# Swapping residues in a minibinder against MESH1

The target is guanosine-3',5'-bis(diphosphate) 3'-pyrophosphohydrolase MESH1.

Target sequence: APPPGEQPQRRLGGGDRDGNAEGLHLIEHLLCTRLCARHLSCLSLTTTRGGVARILTHEAGVTDIVVLQAALLHDTVEDTDTTLDEVELHFGAQVRRLVEEVTDDKTLPQLERKRLQVEQAPHSSPGAKLVKLADKLYNLRDLSRCTPEGWSEHRVQEYFEWAAQVVKGLQGTNRQLEEALKQLFKERGLTL

Starting binder: MTQEEKTDKAIDELAEVKKELKAKMAAGGGEAGLTQEDKDRRYSAFSEIAEAIDELIAELLNQ

Backbone model:
């Protein structure tokens, strides 16, 4: 991985930041042993990929390897030169299909991509709904813990409002994830 | 299957996924048209996934 201190990147949109309640204990331990040299690198121990998969296994009780692979791979097509055809070749058609459902169309403007997530949420397959719920839970927890650099409080609230619209379409999928999300929304004055 | 048996199966399957991922990283993709930056980004993403799998397995074993 590139040295974190040389990248000005914060993953905006809440989905790019590592960390949740359980991840905070790991990060605190790593900070005690590596703070001076590796402050940003301890975020790589609890990556978005690992954090979403971990939520699925530990909080939602999901053991379906196709769903877990899709969670681990969910932003790989967006962030690298990896194609959906390569995902299918290496991980199978079922994994490719889920990754495709959870990958934005980067040829579209960001506002349109966000609108499509709201529109498509209720029509997602059960496995894609699980990945999407865990992804939103990961992102909102990260956003609640630390406001991204350059974001106003208004932008944070707008993100929660948009995420609530997406999650409304995902209800009926997993009680544990939905209850955790409802609590986060309640803290921001939102109801599903 | 009990939840424990499902979890044990998931651990085994995750270990197999990691093995396949490591094999792909070791083969070194020499695809035409990719910049070195593209190759580095892909390698970094796969490395992060492999580390995430190790952490997930370790946590599942300690439940």
């Amino acid at each position: 991985a590139p040295p974190p201190g040389e990248q000005p990147q914060r993953r905006l949109g809440g989905g790019d930041r590592d960390g949740n309640a359980e991840g905070l204990h790991l990060i605190e331990h790593l900070l005690c042993t590596r703070l001076c040299a590796r402050h940003l690198s301890c975020l790589s121990l609890t990556t978005t990929r690992g954090g979403v998969a971990r939520i699925l296994t530990h909080e939602a009780g999901v053991t379906d390897i196709v769903v877990l692979q899709a969670a681990l791979l969910h932003d790989t097509v967006e962030d690298t030169d990896t194609t959906l055809d390569e995902v299918e070749l290496h991980f199978g058609a079922q994994v490719r299909r889920l990754v495709e459902e959870v990958t934005d169309d980067k040829t579209l403007p960001q506002l349109e991509r966000k609108r499509l997530q709201v529109e498509q949420a209720p029509h997602s397959s059960p496995g894609a709904k699980l990945v999407k719920l865990a992804d939103k839970l990961y992102n909102l927890r990260d956003l609640s813990r630390c406001t991204p650099e350059g974001w106003s409080e208004h932008r944070v609230q707008e993100y929660f409002e948009w995420a609530a619209q997406v999650v409304k379409g995902l209800q009926g999928t997993n009680r544990q994830l939905e209850e955790a999300l409802k609590q986060l929304f309640k803290e921001r004055g939102l109801t599903l | 299957m009990t939840q424990e048996e499902k979890t044990d199966k998931a651990i085994d399957e995750l270990a197999e996924v990691k093995k396949e991922l490591k094999a792909k990283m070791a083969a070194g993709g020499g695809e035409a048209g990719l910049t070195q930056e593209d190759k580095d980004r892909r390698y970094s993403a796969f490395s992060e996934i492999a580390e995430a799998i190790d952490e997930l397995i370790a946590e599942l074993l300690n439940q």

Every structure and outcome here reflects a computational prediction of the interface, and none comes from an experiment.

Trial 1. Q: What does E13D + I53T, one swap in each binder helix, do? A: It is predicted to impair binding. Originally, E13 rests against target I65 and I53 against target L72; afterward, the binder cannot be placed reliably. Shorter side chains may weaken both contacts, but their effects cannot be separated.

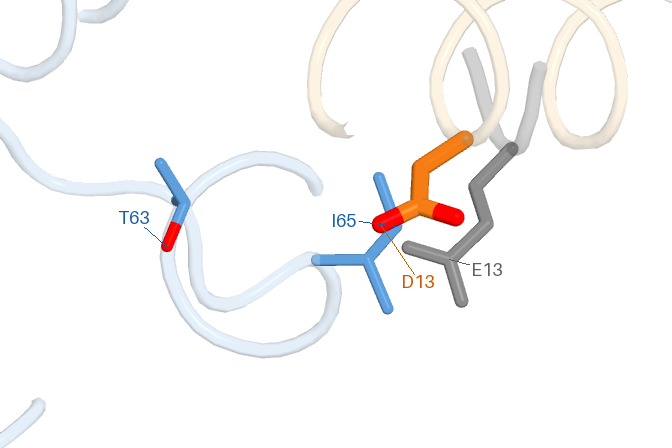
E13D near target T63 and I65, with the old side chain gray, the new one orange and target residues blue. These views use one predicted model apiece and draw its polar contacts as dashes; the description keeps to bonds found in a majority of the models.

Trial 2. Q: How does V17A + R42F, again spanning both helices, fare? A: Predicted affinity is about unchanged, so the starting design stays. The binder sits differently, and the smaller A17 loses target I65 and Q69. F42 lies against target E86, replacing arginine's salt bridges to target D81 and E86. The new arrangement may compensate for those losses.

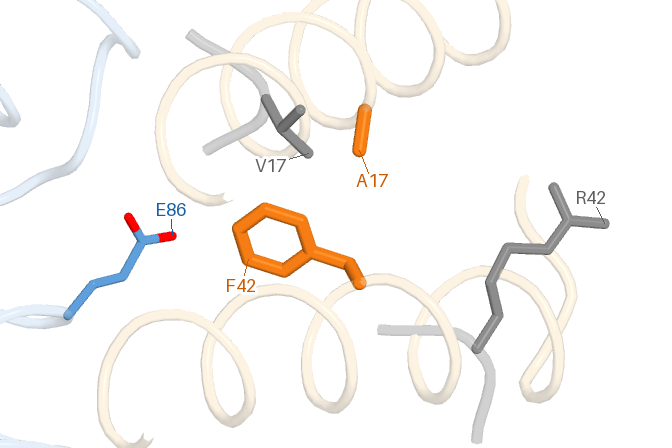
V17A + R42F with target E86, the old binder overlaid on the new pose.

Trial 3. Q: What about R42F + A45K, both in helix 2? A: The pair is predicted to be tolerated, with no real gain, and is not kept. F42 trades the salt bridges for contact with target T82 and H90. Where A45 only grazes target R49 and T80, lysine leans on T80 but brings its positive charge near R49.

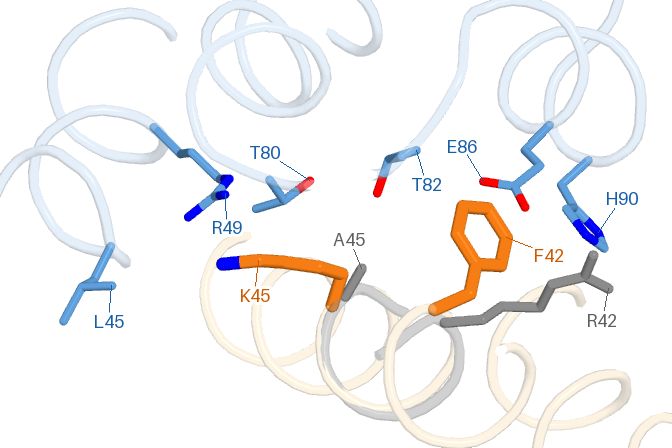
R42F + A45K near target R49, T80, T82 and H90, the old binder overlaid on the new pose.

Trial 4. Q: And A45K alone? A: The predicted effect is negative. Lysine again reaches target T80, perhaps too little reward for confining a charged side chain at the interface. Comparison with trial 3 suggests that R42F offsets the cost there.

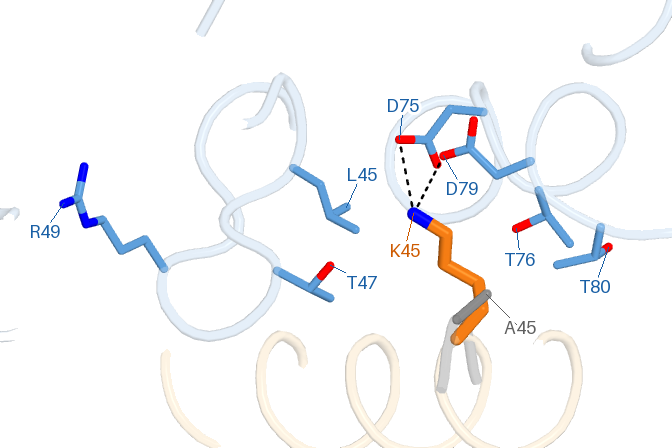
A45K among target R49, T76, D79 and T80.

Trial 5. Q: What follows from E13K + E31F, in helix 1 and the connecting loop? A: Predicted affinity decreases. K13 still touches target I65, while F31 removes a negative charge near target E86 but finds no lasting partner. The binder shifts: V17 gains target F91, but Q3 loses its hydrogen bond to target G61, and K6 and A10 leave target T63. Loosening the start of helix 1 may be the cost.

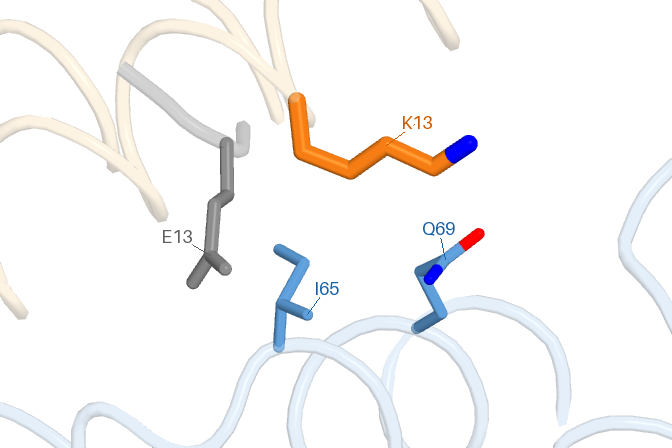
E13K beside target I65 and Q69.

Trial 6. Q: What does reversing a charge in helix 2 with D38R do? A: It is predicted to improve binding greatly. Aspartate only brushes target D81. Arginine lies against that residue, hydrogen-bonds to its backbone and forms salt bridges with both D81 and target E86. A long, positive side chain appears to suit this acidic patch far better than a short, negative one. This becomes the best design so far.

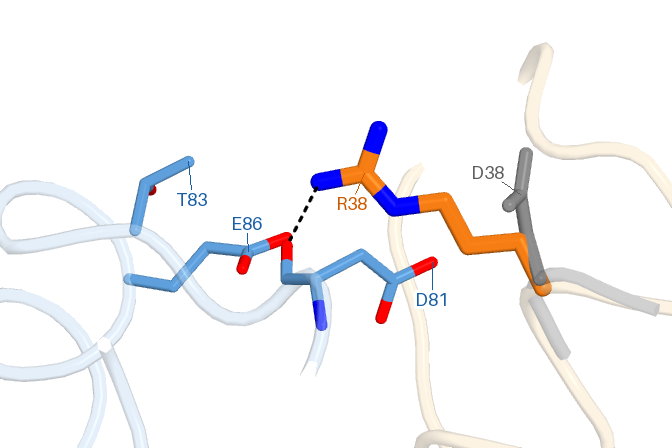
D38R with target D81, T83 and E86, the old binder overlaid on the new pose.

Trial 7. Q: How does this design respond to E13D in helix 1? A: The swap is predicted to be damaging. Both residues touch target I65 and carry the same charge, so the contacts do not explain the result. Aspartate's weaker tendency to form helices is one possible reason.

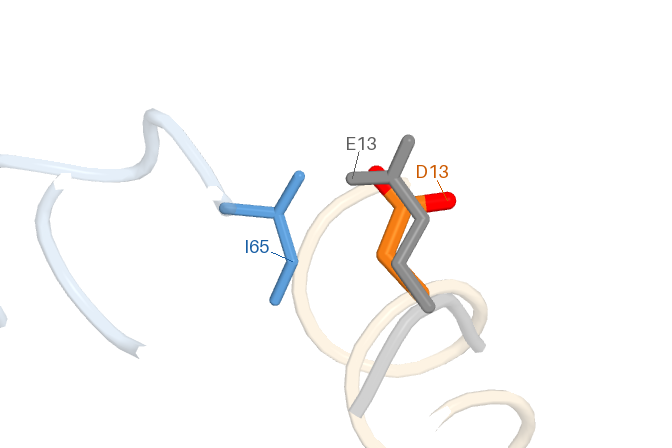
E13D next to target I65.

Trial 8. Q: What happens with R42E + E59A in helix 2? A: Predicted affinity decreases sharply. Although E42 hydrogen-bonds to target H90, it replaces a salt bridge to target E86 with like charges side by side. Binder R38 and R41 also lose their bridges to target D81, though R41 gains one to E86. A59 keeps contact with target R54. The disturbed charge network is a plausible cause, but neither swap is tested alone.

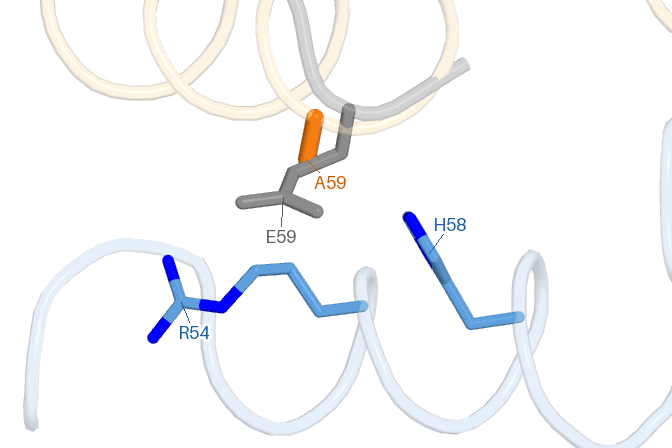
E59A beside target R54 and H58.

Trial 9. Q: How about E31K + L56W, in the loop and helix 2? A: The predicted effect is strongly negative, and no dependable binding arrangement emerges. E31 sits near target E86, where lysine might seem suitable. L56 nestles against target A53, R54 and T57, where tryptophan may be too bulky. Either swap could contribute.

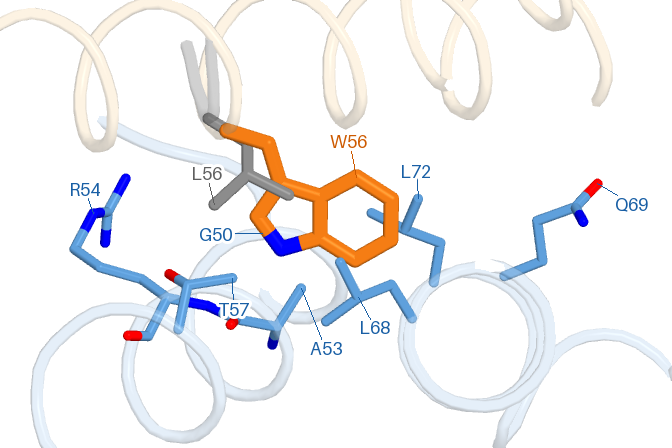
L56W near target A53, R54 and T57, the variant overlaid on the earlier pose.

Trial 10. Q: What comes of A45K + A58E in helix 2? A: The pair is predicted to be advantageous, and both swaps join R38 in the best design so far. Unlike alanine, K45 settles against target T76 and T80, despite the like charge of target R49. Binder L21 and R42 gain target H90, and binder F46 gains target T82. Position 58 makes no consistent target contact before or after. The contrast with trial 4 could reflect E58, R38 or both.

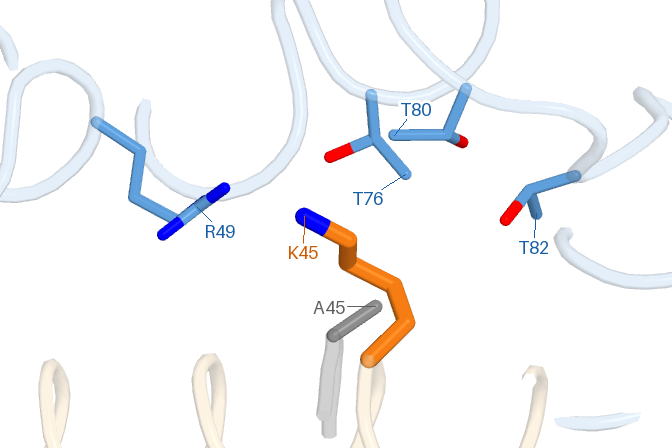
A45K among target R49, T76, T80 and T82.

Trial 11. Q: What do two amides in helix 1, A10N + K24Q, do? A: They are predicted to impair binding severely. N10 exchanges alanine's contact with target T63 for a hydrogen bond to the backbone of target V62, and Q24 hydrogen-bonds to target H90, which lysine already touches. The binder shifts, gaining some contacts but separating Q3 from target G61 and L21 from target H90. The new bonds may not repay that displacement.

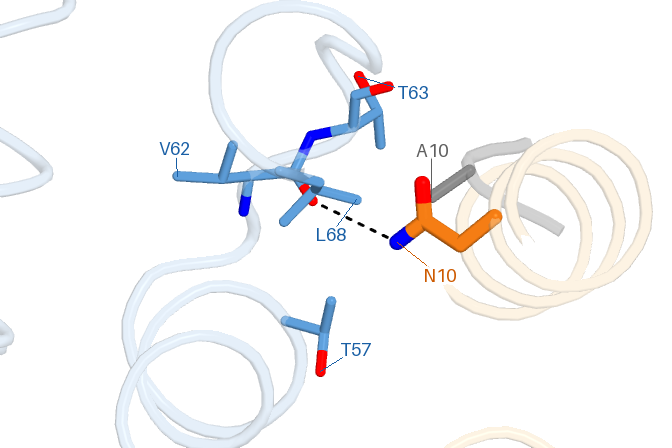
A10N near target T57, V62, T63 and L68.

Trial 12. Q: What if A10L + L14A moves bulk along helix 1? A: Predicted affinity decreases steeply, and the binder's placement becomes uncertain. Beforehand, A10 meets target T63 and L14 meets target I65. Leucine might crowd the first site, while alanine might leave a gap at the second.

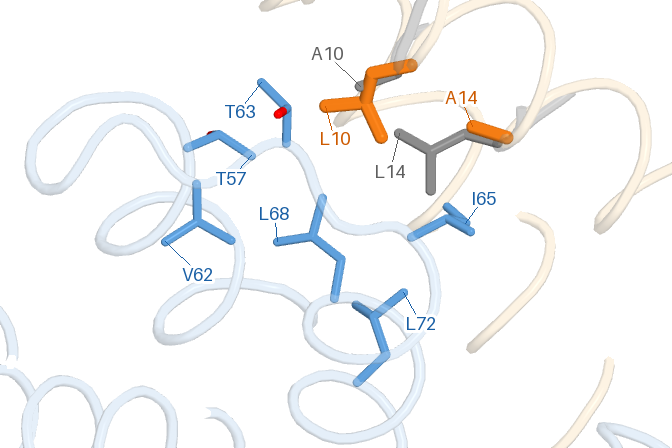
A10L + L14A with target T63, I65, L68 and L72.

Trial 13. Q: How does L60V, near the end of helix 2, fare? A: It is predicted to be highly damaging. Leucine lies against target T57 and H58, whereas the valine variant has no trustworthy pose. Valine is also hydrophobic, but it is shorter and branches closer to the backbone, so it may lack the reach or strain the helix.

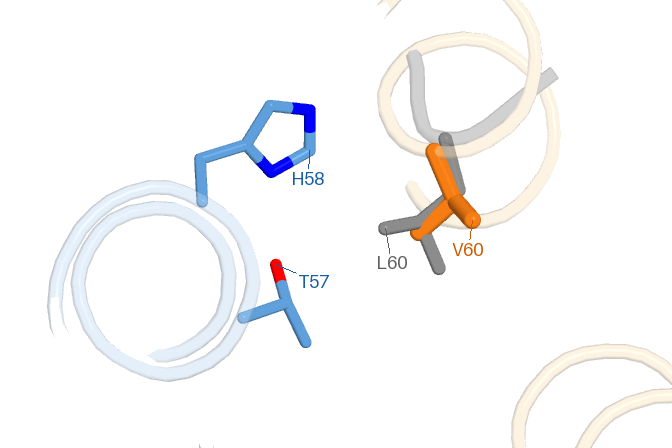
L60V beside target T57 and H58, the variant overlaid on the earlier pose.

Trial 14. Q: What is the effect of F46M + E59D in helix 2? A: Predicted affinity increases, making this the best design so far. M46 keeps target H90 and F91 while releasing target T82. D59 preserves the salt bridge to target R54 and adds a backbone hydrogen bond with target H58. Methionine's flexibility or the added bond could help, but neither swap can be credited alone.

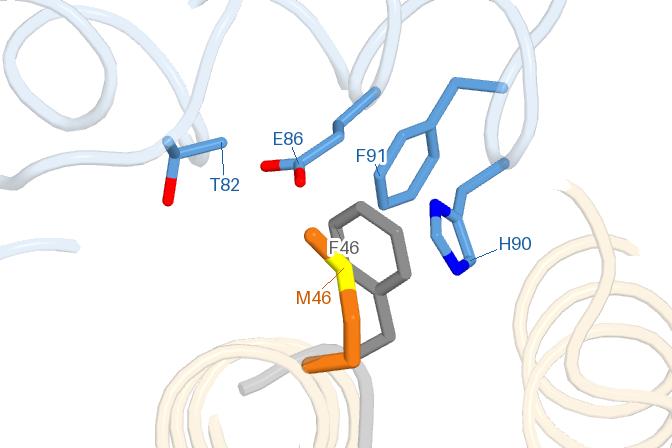
F46M near target T82, E86, H90 and F91.

Trial 15. Q: What about I49Y + D59E in the same helix? A: This is predicted to impair binding greatly. Y49 adds target H90 to isoleucine's partners, target L73 and F91, and E59 still engages target R54 and H58. The binder shifts, however: among other rearrangements, its V17 leaves target I65 and Q69 for F91. The larger tyrosine may force that movement, though undoing E59D could also matter.

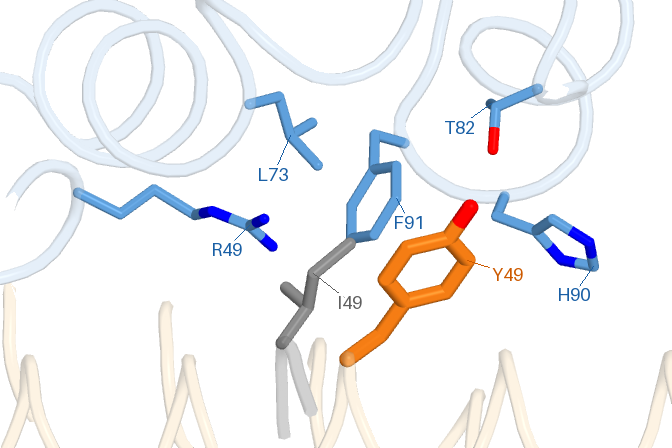
I49Y among target R49, L73, H90 and F91.

The overall best design comes from trial 14. It carries D38R + A45K + F46M + A58E + E59D, has a confidently modelled interface and is predicted to bind far better than the start.

Final binder: MTQEEKTDKAIDELAEVKKELKAKMAAGGGEAGLTQERKDRRYSKMSEIAEAIDELIEDLLNQ

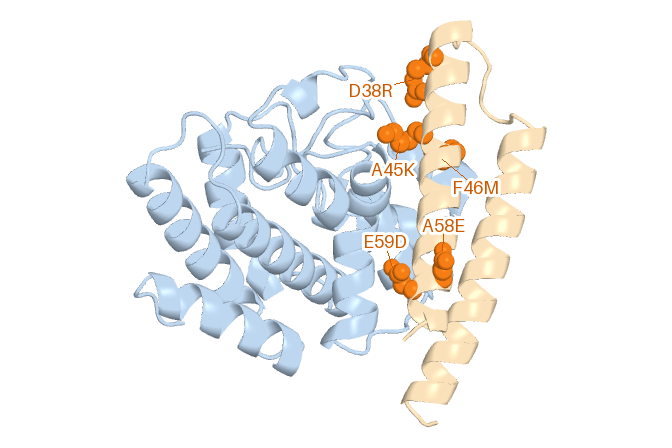
The final complex, with the target pale blue, the binder pale orange and side chains that differ from the start as orange spheres.

What does MESH1 want from a binder? The predictions most clearly favor arginine at binder position 38, joining R41 and R42 against the target's acidic D81 and E86. Binder acids at 48 and 59 complement target R49 and R54. K45 with E58, and M46 with D59, are supported only as pairs.

The predictions also favor keeping the binder's close hydrophobic fit: small A10 at target T63, L14 at target I65, I49 at target L73 and F91, and L56 and L60 around target T57. They argue against shortening binder E13 or L60 and, less certainly because the swaps come in pairs, against an acid at 42 or extra bulk at 10, 49 and 56.